An acidic loop, a strand bearing a tyrosine and a partly hydrophobic helix lie side by side at this site on an RNA ligase domain-containing protein. A nanobody binding there has to cover nonpolar surface without leaving carboxylates or backbone groups short of partners.

Target sequence: MEFVPYPKTPRLKRDIVITEKLDGTNAQVVITKDDRLADEHIIAETYTPDGLLMTMRVGSRSRWITPGKTTDNYGFAQWCYENQAELFKLGEGQHFGEWYGQGIQRGYGLDHKRFALFNTARWGRHNPDTPKCCEVVPVLAQCSLVEVDDQLAYFRKHGSRAVPGFMRPEGIIVYHTASKQNFKVLLENDQLPKGLTE

Starting nanobody: QVQLQESGGGLVQAGGSLRLSCAASGYTSGIESTAWYRQAPGKEREFVAAILGNGFTTYADSVKGRFTISRDNAKNTVYLQMNSLKPEDTAVYYCAARALVRPRAYKYWGQGTQVTVSS

Modelled complex:
């Protein structure tokens, strides 16, 4: 019988980053620099001055999408096509965010839709590299795990940071920096699946 | 399924101009982009310019301001207008097209046309 050691247990580090959880639909922009890759999911292309072909694919949480009546997701693929020059500034990689606003879940009282990038370490409203068509999810706090309840109470009292004046935001995301894990905390019915509440 | 034919190459003195043509035939409705490349003797092929289906253009730094890429959709032809030519522009110029032939995209090449710029 082989010996199986018990793994060493790390100490709990308490540093976190809290961001607003936006209530829309998960979306992504995928940019590649490989001219051998070609398929039906490419929605846009451009060349760098070095002659590298950059291709753009976009998706929802679970599938590739393209502009079209039956192939899109709340018009995200069409919006990406229209904003392709700015979106190519994201560079090579998989870029996740929330597609939110008019007609999507809470809607936030907006008359349009927005794409908010999740990667707050790379992107920001004061970062000139951030594409002008993109937003970034609001950072509410950089603090300790022991402060989560206080930060949640403050957020509940003041409403959405992404859309000031909107008083029914969904909740927060707690990023635990040491474990590199995200946890959601909802303002309403945290233990219930989405869609069972009014 | 796409055939490309370059033309317009030749001998020209430095400071002169040439216009290259890339005429496409076959499944031209699937062409998503057309680009020009060049290859000088003993050197690797290098990018010159591209035009996309939406009309956007990209130029290599070495030709920006001197070369202009354009398209005539009625003739299925892409042009490269080369002005202020230099001896270092001497090369075989190739056009290439990317075409969507479901479920894949393919790259098609022309045979090349020689451009020689004398001092």
């Amino acid at each position: 019988m082989e010996f199986v050691p018990y793994p060493k247990t790390p100490r709990l580090k308490r540093d976190i980053v809290i961001t607003e959880k936006l209530d829309g639909t998960n979306a992504q922009v995928v940019i590649t620099k490989d001219d051998r890759l070609a398929d039906e999911h490419i929605i846009a292309e451009t060349y760098t001055p070095d002659g590298l072909l950059m291709t753009m694919r976009v998706g929802s949480r679970s599938r590739w999408i393209t502009p079209g009546k039956t192939t899109d997701n709340y018009g995200f693929a069409q919006w990406c096509y229209e904003n392709q020059a700015e979106l190519f500034k994201l560079g090579e990689g998989q870029h996740f965010g929330e597609w939110y606003g008019q007609g999507i879940q809470r809607g936030y009282g907006l008359d349009h839709k927005r794409f908010a990038l999740f990667n707050t370490a790379r992107w920001g409203r004061h970062n000139p590299d951030t594409p002008k068509c993109c937003e970034v999810v609001p950072v509410l706090a950089q603090c300790s795990l022991v402060e989560v309840d206080d930060q949640l109470a403050y957020f509940r009292k003041h409403g959405s940071r992404a859309v000031p004046g909107f008083m029914r935001p969904e909740g927060i995301i707690v990023y635990h920096t040491a474990s590199k894990q995200n946890f959601k905390v909802l303002l309403e019915n945290d233990q219930l699946p989405k869609g069972l509440t009014e | 399924q796409v055939q490309l034919q370059e033309s317009g190459g030749g001998l020209v003195q430095a400071g002169g101009s040439l216009r290259l043509s890339c005429a496409a035939s076959g499944y031209t409705s699937g062409i998503e982009s057309t680009a020009w490349y060049r290859q000088a003797p003993g050197k690797e092929r290098e990018f010159v310019a591209a035009i996309l289906g939406n009309g956007f253009t990209t130029y290599a730094d070495s030709v920006k301001g001197r070369f202009t890429i354009s398209r005539d959709n009625a003739k299925n032809t892409v042009y490269l207008q080369m002005n202020s030519l230099k001896p270092e522009d001497t090369a075989v110029y190739y056009c290439a097209a990317r075409a969507l032939v479901r479920p894949r995209a393919y790259k098609y090449w022309g045979q090349g046309t020689q451009v020689t710029v004398s001092s």

All structures and changes in binding described here were computed, not measured. At the start, binder Ser33, Phe47, Ala50, Leu52 and Thr58 surrounded target Tyr47. Each mutant was built on and compared with the reference, the best design up to that point, and its substitutions were kept only if it ranked higher.

## Mutant 1: CDR2 and CDR3

Asn54→Tyr/Leu100→Val/Ala105→Leu in the binder greatly weakened predicted binding. Asn54 had only grazed target Tyr81 and Gln84, Ala105 had brushed target Ala38, and Leu100 had no steady partner. The mutant could not be placed reliably, and those faint contacts did not explain the loss.

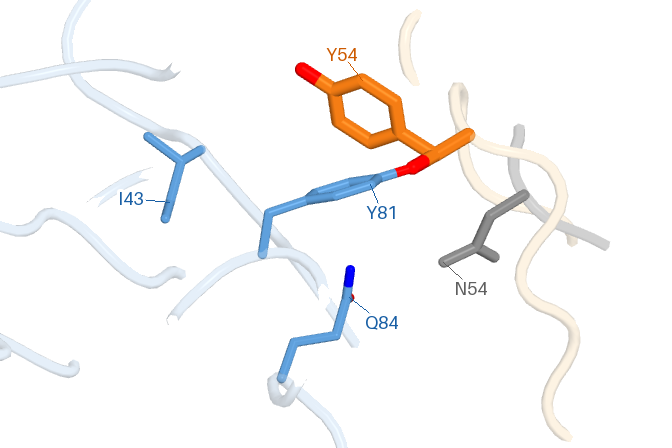
Binder Asn54→Tyr near target Ile43, Tyr81 and Gln84, with the old side chain gray, the new one orange and target residues blue. Throughout, dashed lines are the polar contacts of just the one model drawn; the discussion ignores those that don't recur across predictions.

## Mutant 2: CDR1 and CDR2

The Ala35→Trp/Leu52→Tyr/Asn54→Gln mutant, set against the reference, was a much weaker predicted binder. Leu52 had rested against target Thr46 and Tyr47, with Ala35 just reaching that tyrosine. No dependable pose emerged, but two added aromatic side chains may have crowded the ring.

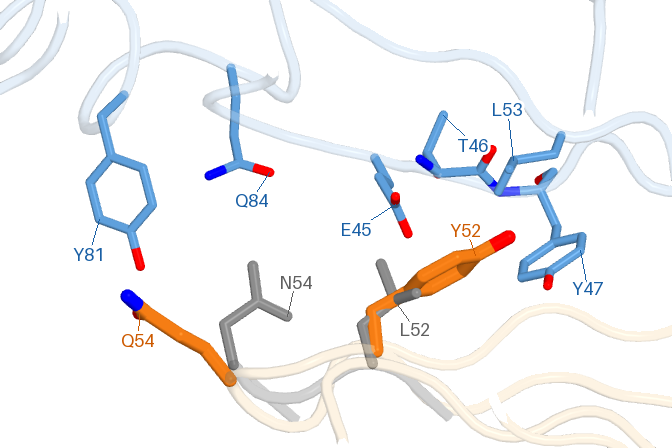
Binder Leu52→Tyr/Asn54→Gln, overlaid on the reference pose, near target Thr46, Tyr47, Tyr81 and Gln84.

## Mutant 3: two basic residues

With Arg98→Gly/Lys107→Ser, computed binding worsened sharply and the pose became uncertain. Arg98 had formed a salt bridge with target Glu45, hydrogen-bonded to the backbone of target Asp35 and leaned on target Leu53. Lys107 had merely skirted that aspartate. Removing positive charge probably suited this acidic surface poorly.

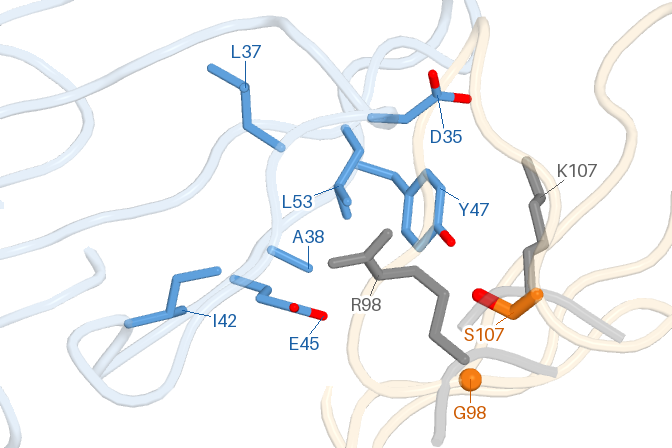
Binder Arg98→Gly/Lys107→Ser, overlaid on the reference pose, near target Asp35, Glu45 and Leu53.

## Mutant 4: positions 56, 102 and 103

Adding Phe56→His/Arg102→Tyr/Pro103→Leu was expected to make binding weaker. Phe56 had lain against target Gln84, while the other two had lightly touched the target's acidic loop. Histidine may have been too polar for the helix face, though without a trustworthy pose the cause stayed open.

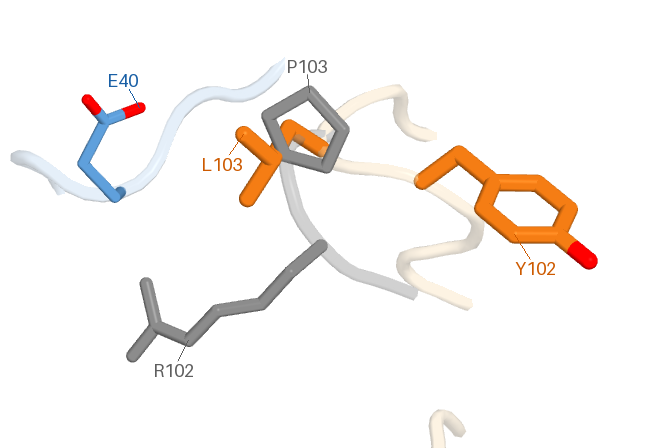
Binder Arg102→Tyr/Pro103→Leu beside target Glu40.

## Mutant 5: positions 58, 59 and 102

For Thr58→Ile/Tyr59→Trp/Arg102→Val, the verdict was a predicted loss. Thr58 had hydrogen-bonded to the backbone of target Tyr47 and pressed against target Tyr47 and Thr48; the other two were peripheral. The new contacts were unresolved, but isoleucine has no hydroxyl to offer that backbone.

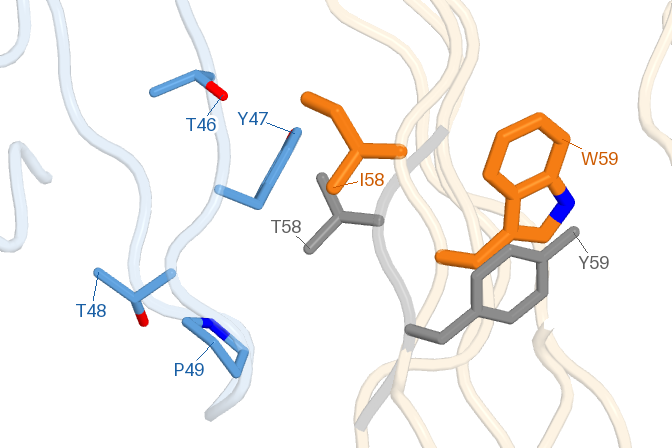
Binder Thr58→Ile/Tyr59→Trp along target Thr46 to Pro49.

## Mutant 6: all three CDRs

Ala35→Arg/Thr58→Ser/Arg102→Lys greatly weakened modelled binding and left no convincing pose. Serine kept the hydroxyl of Thr58 but lost its methyl, and lysine preserved the charge near target Glu40. A long, charged Arg35 beside target Tyr47 was a plausible culprit, though never tested alone. The starting design remained the reference.

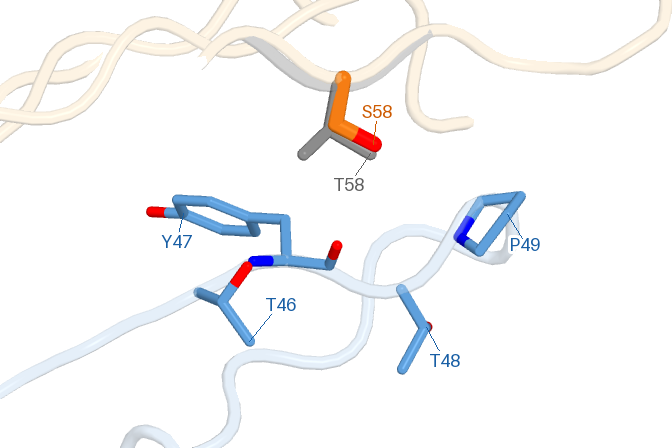
Binder Thr58→Ser, overlaid on the reference pose, along target Thr46 to Pro49.

## Mutant 7: positions 52, 103 and 105

The Leu52→Thr/Pro103→Arg/Ala105→Trp mutant was a much stronger predicted binder than the reference. Where proline and alanine had skimmed the acidic loop, Arg103 formed a salt bridge with target Glu40, and Trp105 covered target Ala38, Asp39 and Ile42, hydrogen-bonding to the backbone of the first two.

Thr52 touched the strand less than leucine had, but binder Ser33 gained a hydrogen bond to target Glu45, and binder Phe56 reached target Ala85. Both a fuller grip on the loop and more room at the strand may have contributed. All three substitutions were carried forward.

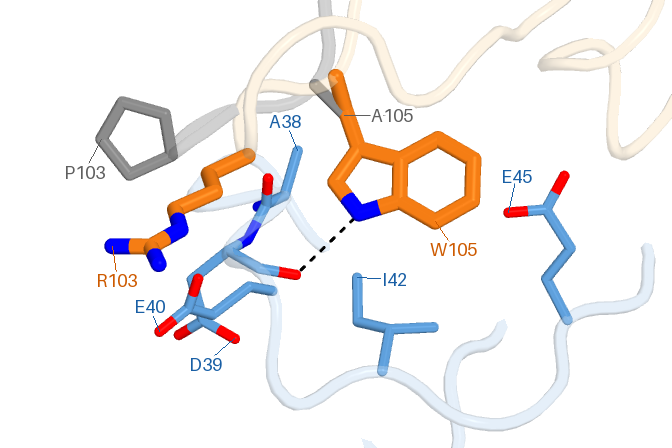
Binder Pro103→Arg/Ala105→Trp near target Ala38, Asp39, Glu40 and Ile42.

## Mutant 8: within CDR2

With Thr52→Leu/Phe56→Tyr/Thr58→Ile, computed binding worsened greatly, and no reliable complex emerged. The substitutions restored bulk beside the strand, added a hydroxyl to the ring that had met target Gln84 and Ala85, and removed the one bonded to target Tyr47. Any of these could have hurt.

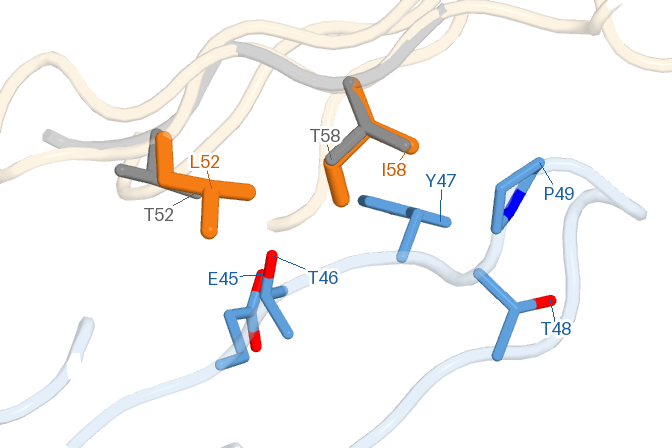
Binder Thr52→Leu/Thr58→Ile, overlaid on the reference pose, along target Glu45 to Pro49.

## Mutant 9: a tyrosine and two arginines

Adding Tyr59→Val/Arg98→Ile/Arg103→Gly was expected to make binding far weaker. Tyr59 had scarcely reached target Pro49, but the arginines had paired with target Glu45 and Glu40. Although the new pose was uncertain, neither replacement could form a salt bridge, a likely reason for the drop.

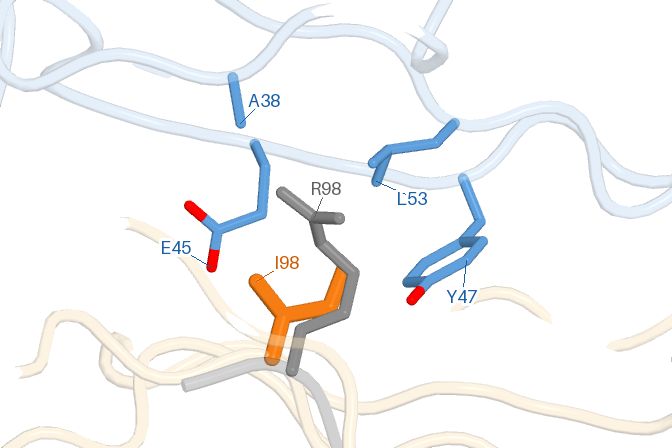
Binder Arg98→Ile among target Ala38, Glu45, Tyr47 and Leu53.

## Mutant 10: CDR1 and CDR3

For Ser33→Asp/Arg98→His/Arg103→Pro, the verdict was a large predicted loss, with no credible pose. Ser33 had hydrogen-bonded to target Glu45 and Tyr47. Aspartate probably repelled that glutamate, while the shorter, mostly neutral histidine was a poor stand-in for Arg98. Proline also gave up the pairing with target Glu40.

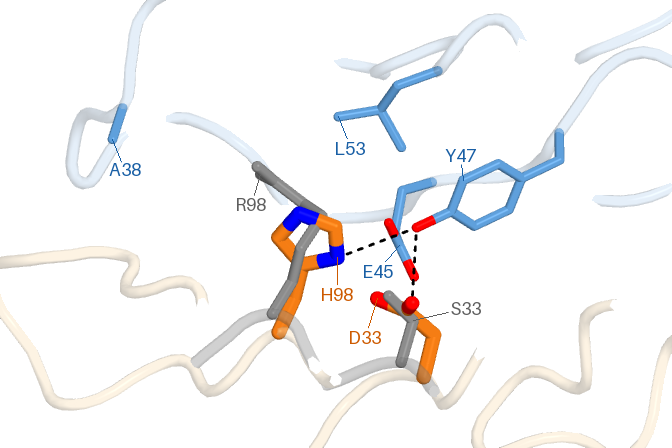
Binder Ser33→Asp/Arg98→His near target Glu45, Tyr47 and Leu53.

## Mutant 11: positions 53 and 56

Gly53→Arg/Phe56→Leu in the binder greatly strengthened predicted binding. Phe56 had met target Gln84 and Ala85, whereas Leu56 settled against target Ala85 and Phe88, a more hydrophobic patch that plausibly suited its branched shape. Arg53 only brushed target Tyr81, where glycine had lacked a steady contact. Binder Glu32 and Ser33 also gained packing against target Glu45 and Tyr47, respectively. Both substitutions entered the reference, their separate shares unknown.

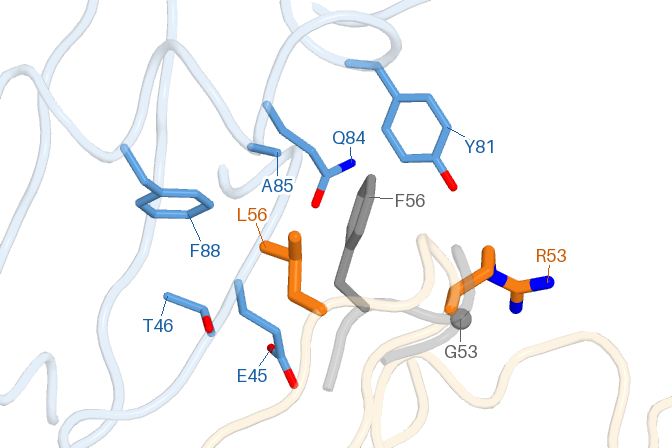
Binder Gly53→Arg/Phe56→Leu near target Tyr81, Gln84, Ala85 and Phe88.

## Mutant 12: positions 54, 103 and 105

The Asn54→Gly/Arg103→Leu/Trp105→Ile mutant, set against the reference, was a stronger predicted binder. Gly54 gave up packing against target Gln84, and Leu103 lay against target Glu40 in place of the salt bridge. Ile105 lost tryptophan's contact with target Asp39 but still covered target Ala38 and Ile42, with a main-chain hydrogen bond to the alanine's backbone.

Meanwhile, binder Ala35 and Thr52 closed on target Tyr47, and Thr52 also on target Glu45. Smaller side chains may have let the centre seat more closely. All three were kept, including a Leu103 that had fared differently with other partners in mutant 4.

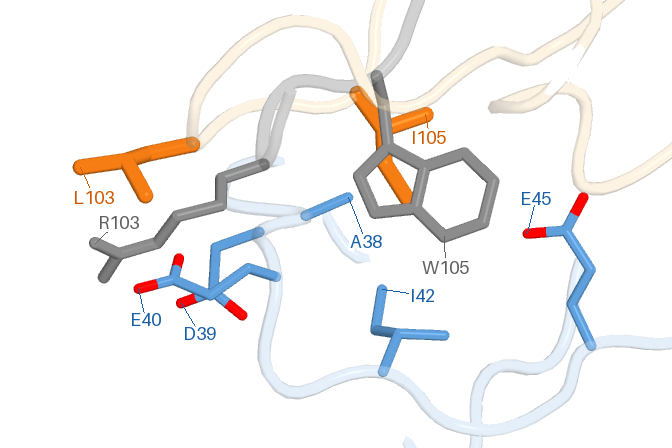
Binder Arg103→Leu/Trp105→Ile near target Ala38, Asp39, Glu40 and Ile42.

## Mutant 13: two leucines and a lysine

With Leu56→Thr/Leu103→Arg/Lys107→Glu, computed binding worsened. Leu56 had by then spanned target Gln84, Ala85 and Phe88; threonine hardly reached the helix, and binder Thr52 lost its packing too. Arg103 touched target Glu40 without restoring the salt bridge, and position 107 had no steady contact before or after. Lost hydrophobic packing was the simplest reading.

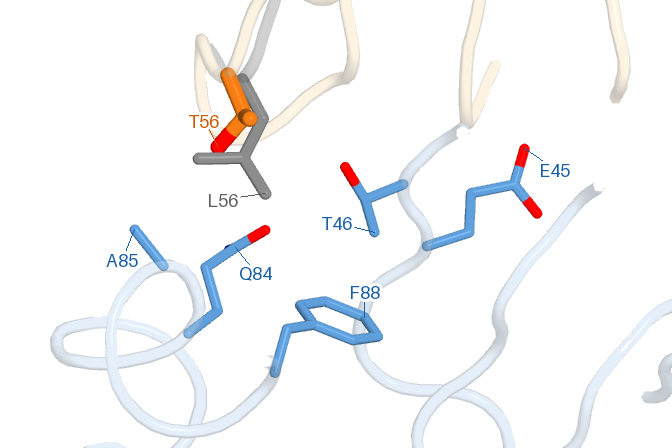
Binder Leu56→Thr near target Thr46, Gln84, Ala85 and Phe88.

## Mutant 14: two threonines

Adding Thr52→Leu/Thr58→Arg was expected to make binding much weaker. Thr52 had fitted against target Glu45 and Tyr47, and Thr58 along target Tyr47 to Pro49 with its hydrogen bond. The mutant had no well-defined pose, perhaps because larger side chains overfilled these spaces.

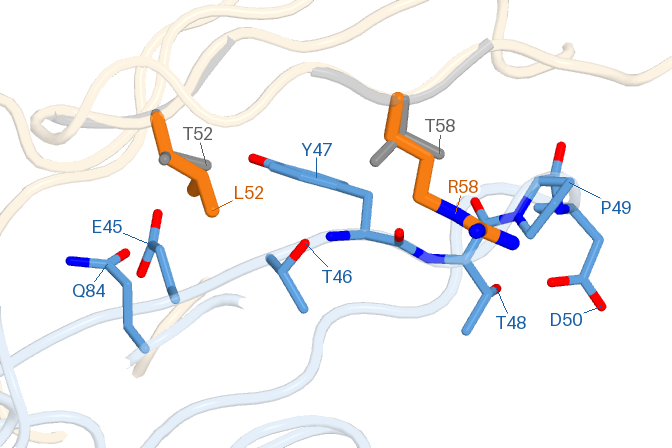
Binder Thr52→Leu/Thr58→Arg, overlaid on the reference pose, along target Glu45 to Asp50.

## Mutant 15: positions 53 and 58

For Arg53→Ser/Thr58→Arg, the verdict was a large predicted loss, and placement was again unreliable. In the reference, Arg53 had come to hydrogen-bond to the backbone of target Ile43, as Thr58 did to that of target Tyr47. Both bonds were at risk, though the recurring losses cast suspicion on position 58.

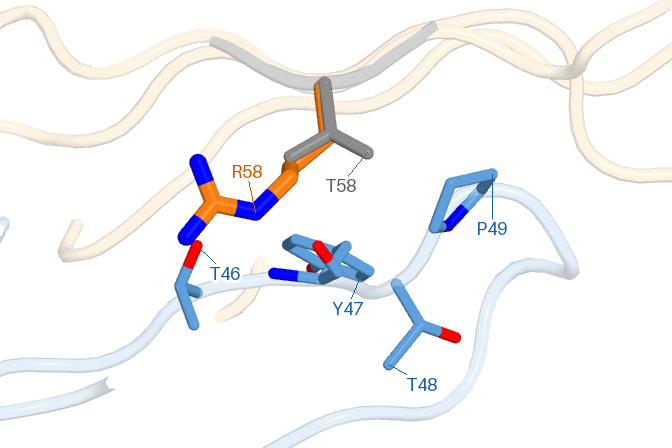
Binder Thr58→Arg, overlaid on the reference pose, along target Thr46 to Pro49.

## What the predictions favored

Mutant 12 was the best design, predicted to bind far better than the start. It carried Leu52→Thr/Gly53→Arg/Asn54→Gly/Phe56→Leu/Pro103→Leu/Ala105→Ile.

Final nanobody: QVQLQESGGGLVQAGGSLRLSCAASGYTSGIESTAWYRQAPGKEREFVAAITRGGLTTYADSVKGRFTISRDNAKNTVYLQMNSLKPEDTAVYYCAARALVRLRIYKYWGQGTQVTVSS

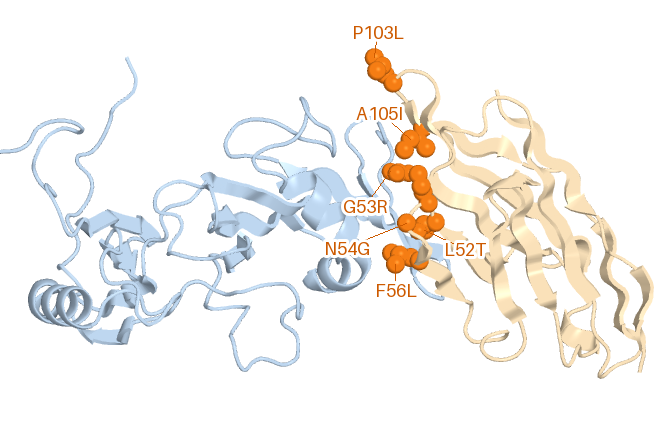
The final complex, with the target pale blue, the binder pale orange and side chains that differ from the start as orange spheres.

The predictions favored enclosing target Tyr47 with the binder's framework Phe47 and small side chains at 33, 35, 50, 52 and 58. Within this core, Thr58 bonded to the target backbone, while the Ser33 hydroxyl and the Arg98 charge satisfied target Glu45. On one flank, binder Leu56 covered the helix, with glycine at 54 and Arg53 reaching the backbone of target Ile43. On the other, binder Leu100, Leu103 and Ile105 lay against the acidic loop, where a salt bridge to target Glu40 appeared dispensable.

Because substitutions always came in groups, these preferences remained inferences. The predictions argued against bulk at binder positions 35 and 52, polar groups at 56, negative charge at 33, and replacing Thr58 or Arg98.